# Antibody substitutions against a bacterial SnoaL-like domain protein

Target sequence: MDAEHTLLQRLRAANEAWTQGRPEEVAEFFHPSVVMAAPDGRVLVRGRVEMVQSFVDYAEGARTVRFEEFEHRVQVSGDTAVVSYLFEVEYVVLEEPGVNHVERGRELLVFARGGERDDWTVIWREQTPLDAPELD

Starting antibody Fv: VH: QVQLQESGPGLVKPSETLSLTCSVSGASMGFAFWIWIRQPAGKGLEWIGRFGVSRWLSYNPSLRSRVTMSVDTSKNQFSLKLTSVTAADTAVYYCARAVGFSPSNPYFHYWGQGTLVTVSS VL: DIQMTQSPATLSASVGDRVSITCRASQSINSYVAWYQQKPGKAPKLLIYKANILRSGVPSRFSGSGSGSEFTLTISSLQPDDFAIYYCQQTKSEPLTFGQGTKVEIK

Predicted structure:
């Protein structure tokens, strides 16, 4: 299985886990020292524990109706890889029922692995909200 | 029932630091955004900043150099500090809660009652 | 920064009237608009979000419409409880900004 296939399978498994009510399973997707940053460089989350907690918090307050990934791009360089993709998520907020929310964005992930093993984990995560007609 | 209550000094001297605390009851802090908003007398509403416990943190650029927000989840409280205040900072200050996780949908579902802070010698 | 401009600044009306308040954004904000009601001495209260979605518990006489850069709040039959100041808010980009308000008062 080549690195691109492995990376995309890991991504799909992680997205399936948190969207299907198994948020703690994303822990193996993230490096212990993972960072989530805004596109302007602000650090939003430091470390795997806080990263996983954000998915747990989502699963406690929301239910996913639909999640789609598309337009994946992968670049592998040695033990580092970059994955970029577009997503669309539809969800219901449990505290305010009767309304479906739809969010769209681009996610950028930087993966690293330990030597020859295919133990790819995310070390850097960014999300950019879709706010322009660039998708046309 | 979700309730938010602002507390802090009502009078602050120019050049000093304005400090406010919002006490939260009836909701966990984990799946929400927490917000500070202010309203000068007879004027409109100004967003100061927001954060989510998932670590989203942002400030109004016009106030960023003077603003710090913080949270104490063990006390179910979050706080605002605004440094180097002037008379222009006199306003009613509100804390608010937006339900959800997305930064793209910050609709303020719950508000505190507001507290007036006057900046005067 | 996205500026939100409301009109009119003041609207005089009678109970039973249909009233409309307009909010115009300085650039396209799709449907990322909320509307709030504020009574004297009270915090604002969320009425409508995402331009046209009524918050649970808000009377059905309130409705919102519009997309892009022009939005309208409509009260189909004004009630005594509806005399207040109304604010629109854009939620597309930071800084989050509000209109300057529209006061609805008794004619």

The site combines hydrophobic target residues (Tyr58, Tyr91, Val93, Val99) with acidic ones (Glu95, Glu96, Glu103). Antibody residues are marked HC (heavy chain) or LC (light chain); unmarked residues are the target's. Numbering is sequential along each chain. Every structure and binding outcome here is computed, not measured.

Each variant modifies the reference, the best design so far.

## Variant 1

HC Arg55 salt-bridges Glu50, HC Phe101 contacts Tyr58 and Tyr91, and HC Asn105 hydrogen-bonds to Glu103. Is HC Arg55Ile/Phe101Ile/Asn105Leu predicted to bind tighter or looser?

Prediction: Looser. No reliable pose emerges; removing two polar interactions may contribute.

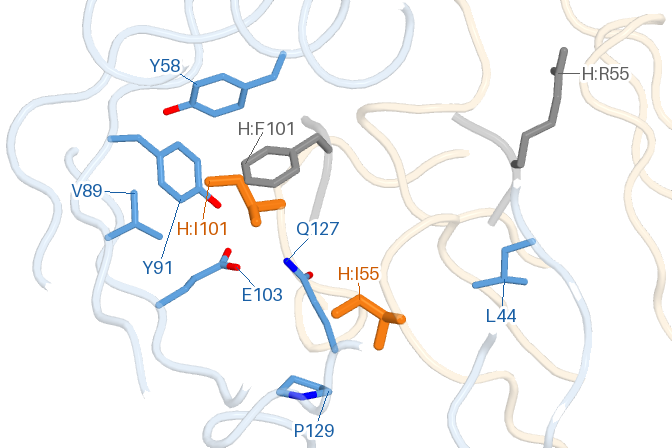
HC Phe101Ile/Arg55Ile (old side chains gray, new orange) with target Leu44, Tyr58 and Tyr91 (blue). These views use one predicted model apiece and draw its polar contacts as dashes; the text goes by what most predictions agree on, which may be fewer bonds.

## Variant 2

HC Phe31 nestles against Asp57, Tyr58, Gly61, Ala62 and Val93; HC Arg55 pairs with Glu50, and HC Tyr110 hydrogen-bonds to Glu95. Would HC Phe31His/Arg55Lys/Tyr110Phe loosen the modelled grip?

Prediction: Yes, greatly. The pose is uncertain, but polar histidine may replace phenylalanine's broad packing poorly.

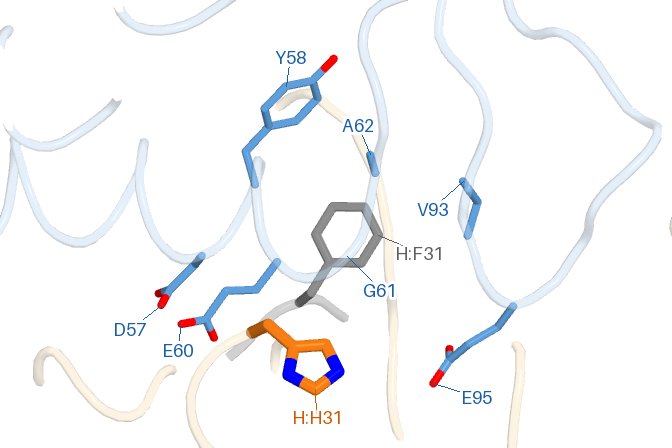
HC Phe31His with Asp57, Tyr58 and Val93.

## Variant 3

HC Leu57's backbone hydrogen-bonds to Arg42, HC Pro103 lacks steady contacts, and HC Tyr110 bonds to Glu95. Where does HC Leu57Gly/Pro103Tyr/Tyr110His stand?

Prediction: Ahead, becoming the reference. The pose shifts and both bonds disappear. Of the new residues, only HC His110 even grazes the target, at Glu96, so contacts leave the gain unexplained.

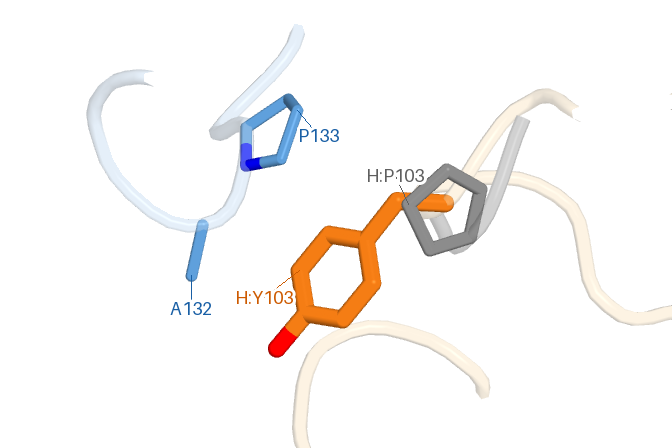
HC Pro103Tyr with Ala132 and Pro133, the old binder overlaid on the new pose.

## Variant 4

HC Asn105 now lacks steady contacts, HC His110 grazes Glu96, and LC Asn30 grazes Glu134. Is HC Asn105Gly/His110Tyr with LC Asn30Gly bad news for predicted binding?

Prediction: Yes, binding suffers. HC Tyr110 regains its Glu95 bond, but HC Phe101 loses its Tyr91 packing. Glycine may make that loop too flexible.

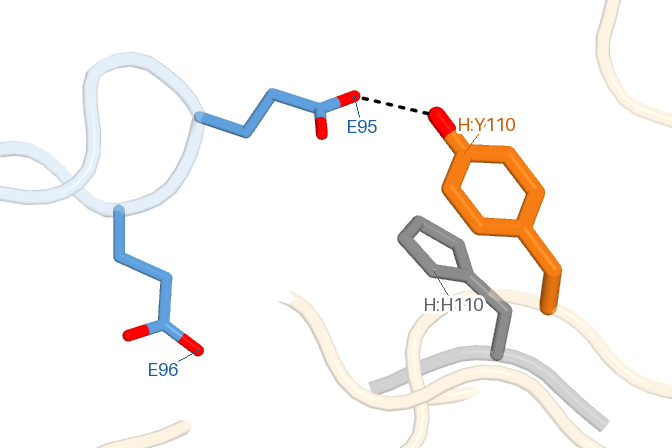
HC His110Tyr with Glu95 and Glu96.

## Variant 5

HC Phe31 now contacts Tyr58, Ala62 and Tyr91; HC Asn105 and LC Tyr49 lack steady partners. Is HC Phe31Tyr/Asn105Ser with LC Tyr49Leu modelled as tighter or looser?

Prediction: Much looser. In a shifted pose, HC Tyr31 meets Asp57 and Tyr58, and LC Leu49 brushes Glu96. Despite contacts gained elsewhere, the added hydroxyl may fit poorly beside Ala62.

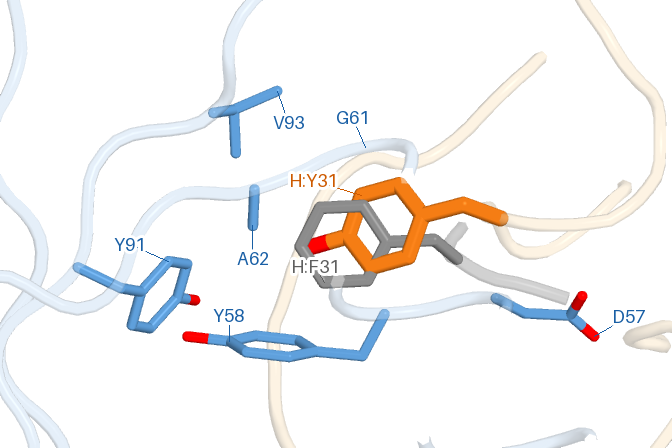
HC Phe31Tyr with Asp57, Tyr58 and Ala62.

## Variant 6

HC Gly30 skims Asp57, while HC Phe101 lies against Tyr58, Val89, Tyr91 and Glu103. Would HC Gly30Asp/Phe101Leu be expected to lose grip?

Prediction: Yes, severely. No dependable pose results; the new carboxylate might repel Asp57.

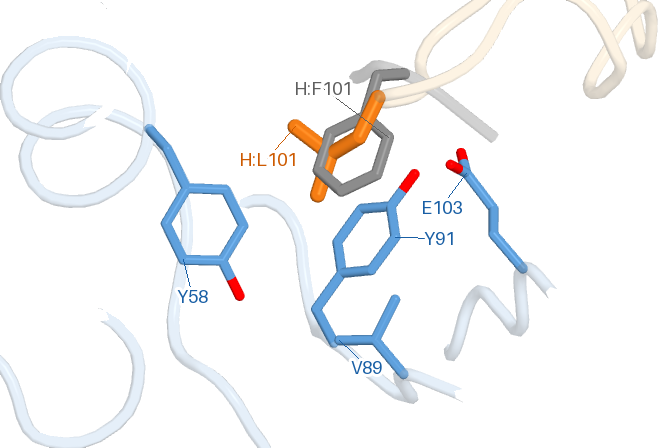
HC Phe101Leu with Tyr58, Val89 and Tyr91.

## Variant 7

HC Phe31 contacts Tyr58, Ala62 and Tyr91; HC Ser102 has no steady partner. Where does HC Phe31Arg/Ser102Ile rank?

Prediction: Far behind, with its placement unresolved. Charged arginine probably suits this hydrophobic patch badly.

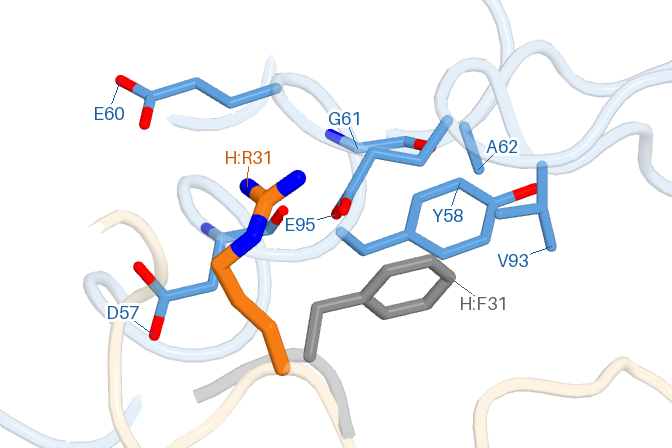
HC Phe31Arg overlaid on the earlier pose, with Tyr58 and Ala62.

## Variant 8

HC Arg55 now only brushes Leu44, and HC Ser104 makes no lasting contact. Does HC Arg55Leu/Ser104Tyr spell trouble for predicted binding?

Prediction: Yes, serious trouble. HC Leu55 grazes Arg42, and HC Tyr104 finds no partner. These small contact changes do not explain the loss.

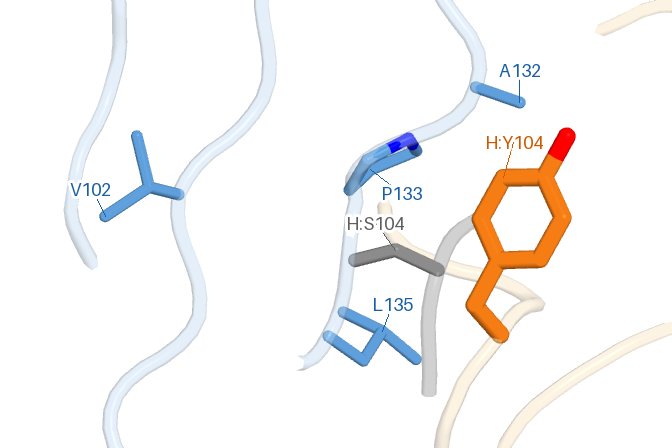
HC Ser104Tyr with Val102, Ala132 and Pro133.

## Variant 9

HC Phe31 occupies the Tyr58 patch, HC Ser102 is unengaged, and LC Tyr32 skims Glu134. Is predicted binding tighter or looser for HC Phe31Leu/Ser102Asn with LC Tyr32Arg?

Prediction: Far looser, without a trustworthy pose. Leucine is nonpolar too, so HC position 31 may also need phenylalanine's flat shape.

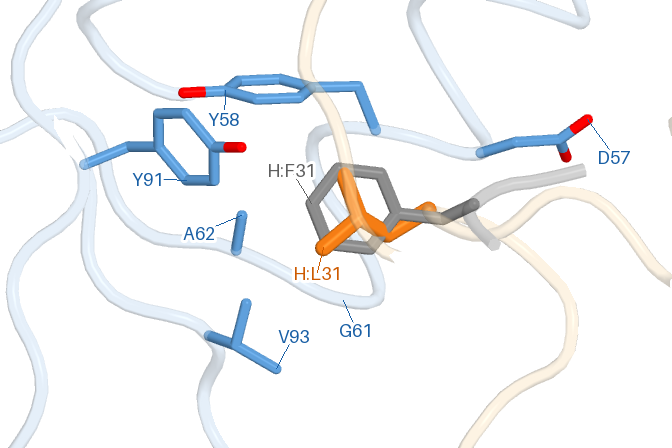
HC Phe31Leu with Tyr58, Ala62 and Tyr91.

## Variant 10

HC Val99 grazes Val93 and His101; HC Phe101 contacts Tyr58, Val89, Tyr91 and Glu103; LC Asn30 brushes Glu134. Would HC Val99Leu/Phe101Ile with LC Asn30Arg weaken the modelled grip?

Prediction: No, it tightens, and this becomes the reference. In a shifted pose, HC Leu99 presses against Val93, Glu95 and Glu96, plausibly through its longer reach. HC Ile101 contacts both tyrosines and forms a backbone hydrogen bond to Tyr91. HC Ser102 and HC Tyr103 gain bonds to Tyr91 and Glu103 respectively, while LC Arg30 is unengaged.

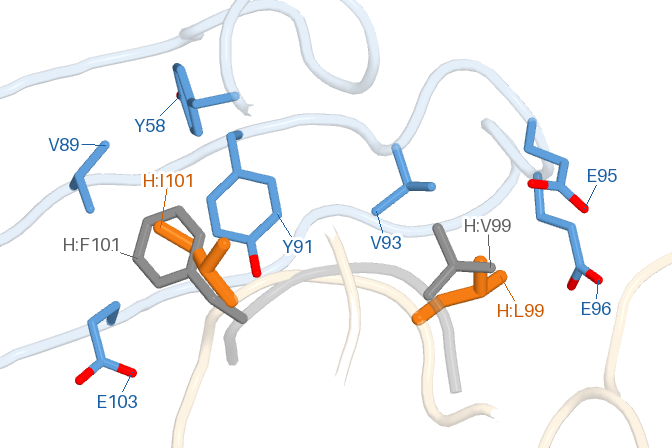
HC Val99Leu/Phe101Ile with Tyr58, Tyr91, Val93 and Glu96.

## Variant 11

HC Ser54 lightly touches Met36, Leu44, Val45 and target Ser54; HC Arg55 skims Leu44 and Gln127. Where does HC Ser54Gly/Arg55Ile stand?

Prediction: Far behind. Both replacements make only glancing contacts around Leu44. HC Ser102 loses its bonds to Tyr91 and Val102, suggesting an indirect effect on another loop.

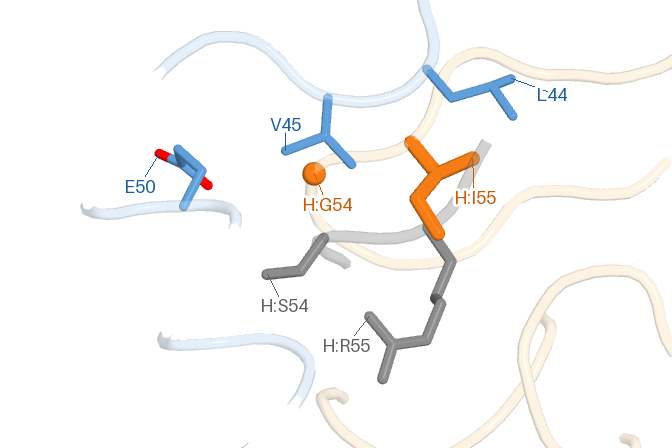
HC Ser54Gly/Arg55Ile with Leu44, Val45 and Glu50, the old binder overlaid on the new pose.

## Variant 12

HC Arg50 lacks steady contacts, HC Ile101 meets Tyr58 and Tyr91, and LC Tyr49 rests on Val99. Is HC Arg50Asn/Ile101Phe with LC Tyr49Phe bad for predicted binding?

Prediction: Yes, very. LC Phe49 keeps Val99, but HC Phe101 retains only the backbone bond. HC Phe31 and HC Ser102 lose contacts with Tyr91, perhaps because the ring crowds this pose.

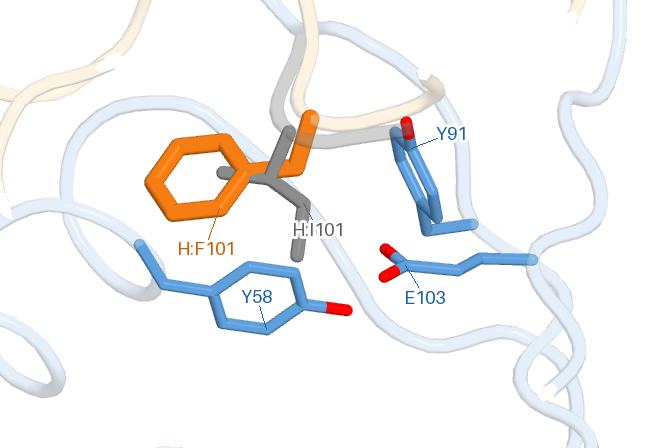
HC Ile101Phe with Tyr58, Tyr91 and Glu103.

## Variant 13

HC Ile101 meets Tyr58 and Tyr91, while LC Glu94 has no steady partner. Is HC Ile101Asn with LC Glu94Met expected to bind tighter or looser?

Prediction: Tighter, making it the reference. HC Asn101 disengages and its loop loses several hydrogen bonds, but LC Met94 settles on Pro133 and HC Trp56 on Leu135. This nonpolar packing may outweigh the losses.

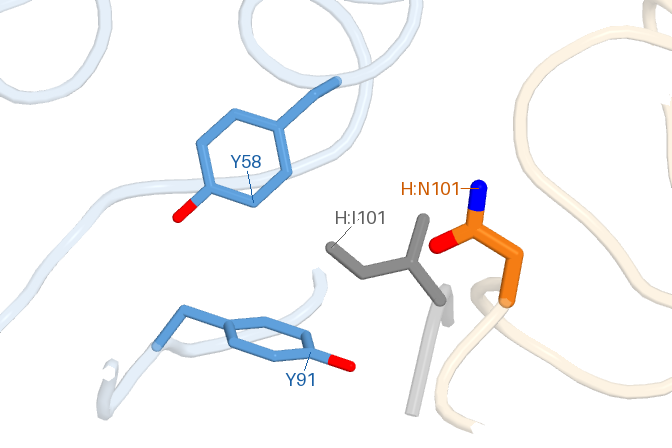
HC Ile101Asn with Tyr58 and Tyr91.

## Variant 14

Neither HC Ser28 nor HC Asn101 steadily contacts the target. Would HC Ser28Tyr/Asn101Ile loosen the computed grip?

Prediction: Yes, sharply. No reliable pose shows why. Isoleucine was tolerated earlier, so its changed surroundings or the new tyrosine could be responsible.

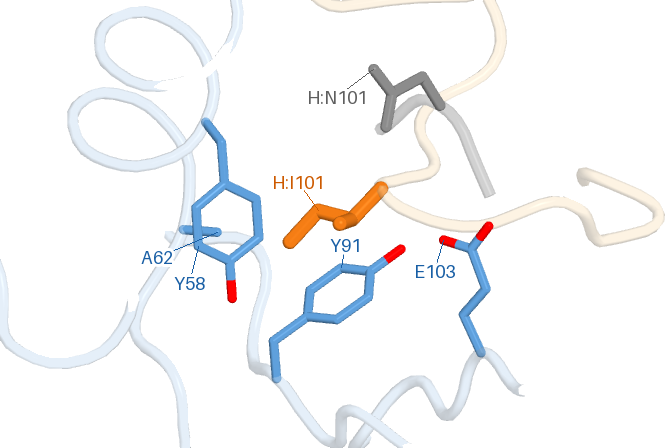
HC Asn101Ile overlaid on the earlier pose, with Tyr58 and Tyr91.

## Variant 15

HC Arg97 salt-bridges Glu95; HC Ser102 skims Tyr91, Val102 and Glu103; HC Tyr103 now covers Pro129 and Ala132. Where does HC Arg97Leu/Ser102Pro/Tyr103Phe rank?

Prediction: Far behind, with an uncertain pose. Leucine cannot keep the salt bridge, and proline may distort the loop.

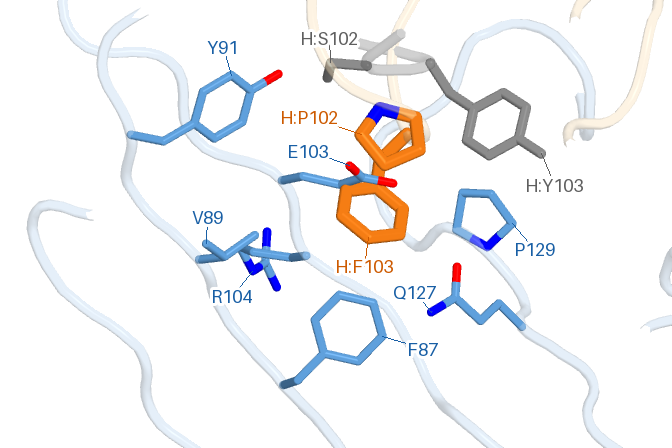
HC Ser102Pro/Tyr103Phe overlaid on the earlier pose, with Tyr91, Glu103 and Pro129.

## Variant 16

HC Arg55 now salt-bridges Glu103 and hydrogen-bonds to Gln127; HC Ser28 and LC Tyr32 are unengaged. Is HC Ser28Tyr/Arg55Ile with LC Tyr32Phe bad news?

Prediction: Yes, binding drops steeply. HC Tyr28 grazes Glu60 and HC Ile55 grazes Leu44, while packing against Leu135 and Ala132 disappears. Losing arginine's polar bonds probably contributes.

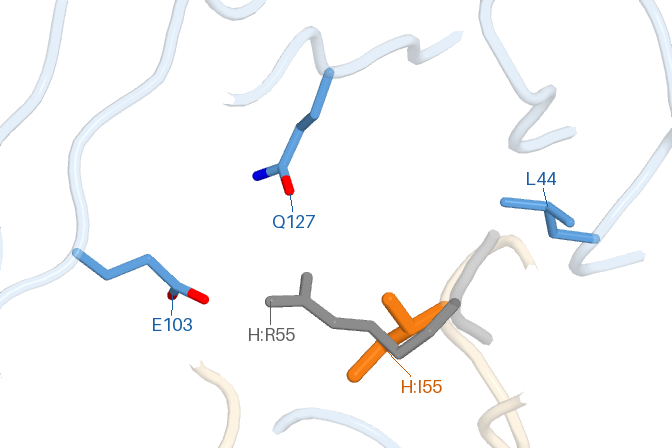
HC Arg55Ile with Leu44, Glu103 and Gln127.

## Variant 17

HC Gly30 skims Asp57, HC Arg55 holds Glu103 and Gln127, and HC Ser104 hydrogen-bonds to Val102's backbone. Is HC Gly30Arg/Arg55Ile/Ser104Leu modelled as tighter or looser?

Prediction: Much looser. HC Arg30 salt-bridges Glu50 and Asp57, and HC Leu104 contacts Leu130, Asp131 and Ala132. These gains apparently cannot offset the lost polar bonds and lost packing against Pro133 and Leu135.

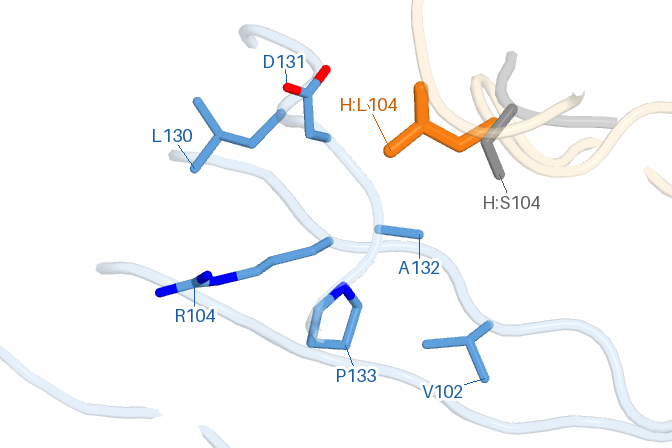
HC Ser104Leu with Val102, Leu130, Asp131 and Ala132.

## What the predictions favor

Variant 13 is best overall, with a confidently modelled interface and far better predicted binding than the start. It carries HC Leu57Gly/Val99Leu/Phe101Asn/Pro103Tyr/Tyr110His and LC Asn30Arg/Glu94Met.

Final sequence: VH: QVQLQESGPGLVKPSETLSLTCSVSGASMGFAFWIWIRQPAGKGLEWIGRFGVSRWGSYNPSLRSRVTMSVDTSKNQFSLKLTSVTAADTAVYYCARALGNSYSNPYFHHWGQGTLVTVSS VL: DIQMTQSPATLSASVGDRVSITCRASQSIRSYVAWYQQKPGKAPKLLIYKANILRSGVPSRFSGSGSGSEFTLTISSLQPDDFAIYYCQQTKSMPLTFGQGTKVEIK

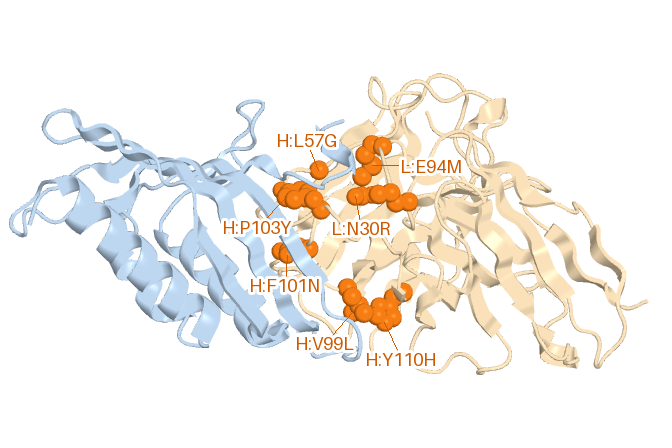
The final complex, target pale blue and binder pale orange, with side chains changed from the start as orange spheres.

No substitution is tested alone, so individual preferences are inferences. The predictions favor broad nonpolar and aromatic packing: HC Phe31 on Tyr58, Ala62 and Tyr91; HC Leu99 on Val93; HC Trp56 on Ala38, Pro39 and Leu135; HC Tyr103 on Pro129 and Ala132; LC Tyr49 and LC Ile53 on Val99; and LC Met94 on Pro133.

They also favor arginines facing the target's glutamates: HC Arg55 with Glu103, HC Arg97 with Glu95, and LC Arg55 with Glu96. Small, polar HC Ser104 adds a bond to Val102's backbone, while the preference at HC position 101 appears to depend on context.

The predictions discourage replacing HC Phe31 or HC Arg55, since every variant that does so falls behind, even when it gains contacts elsewhere.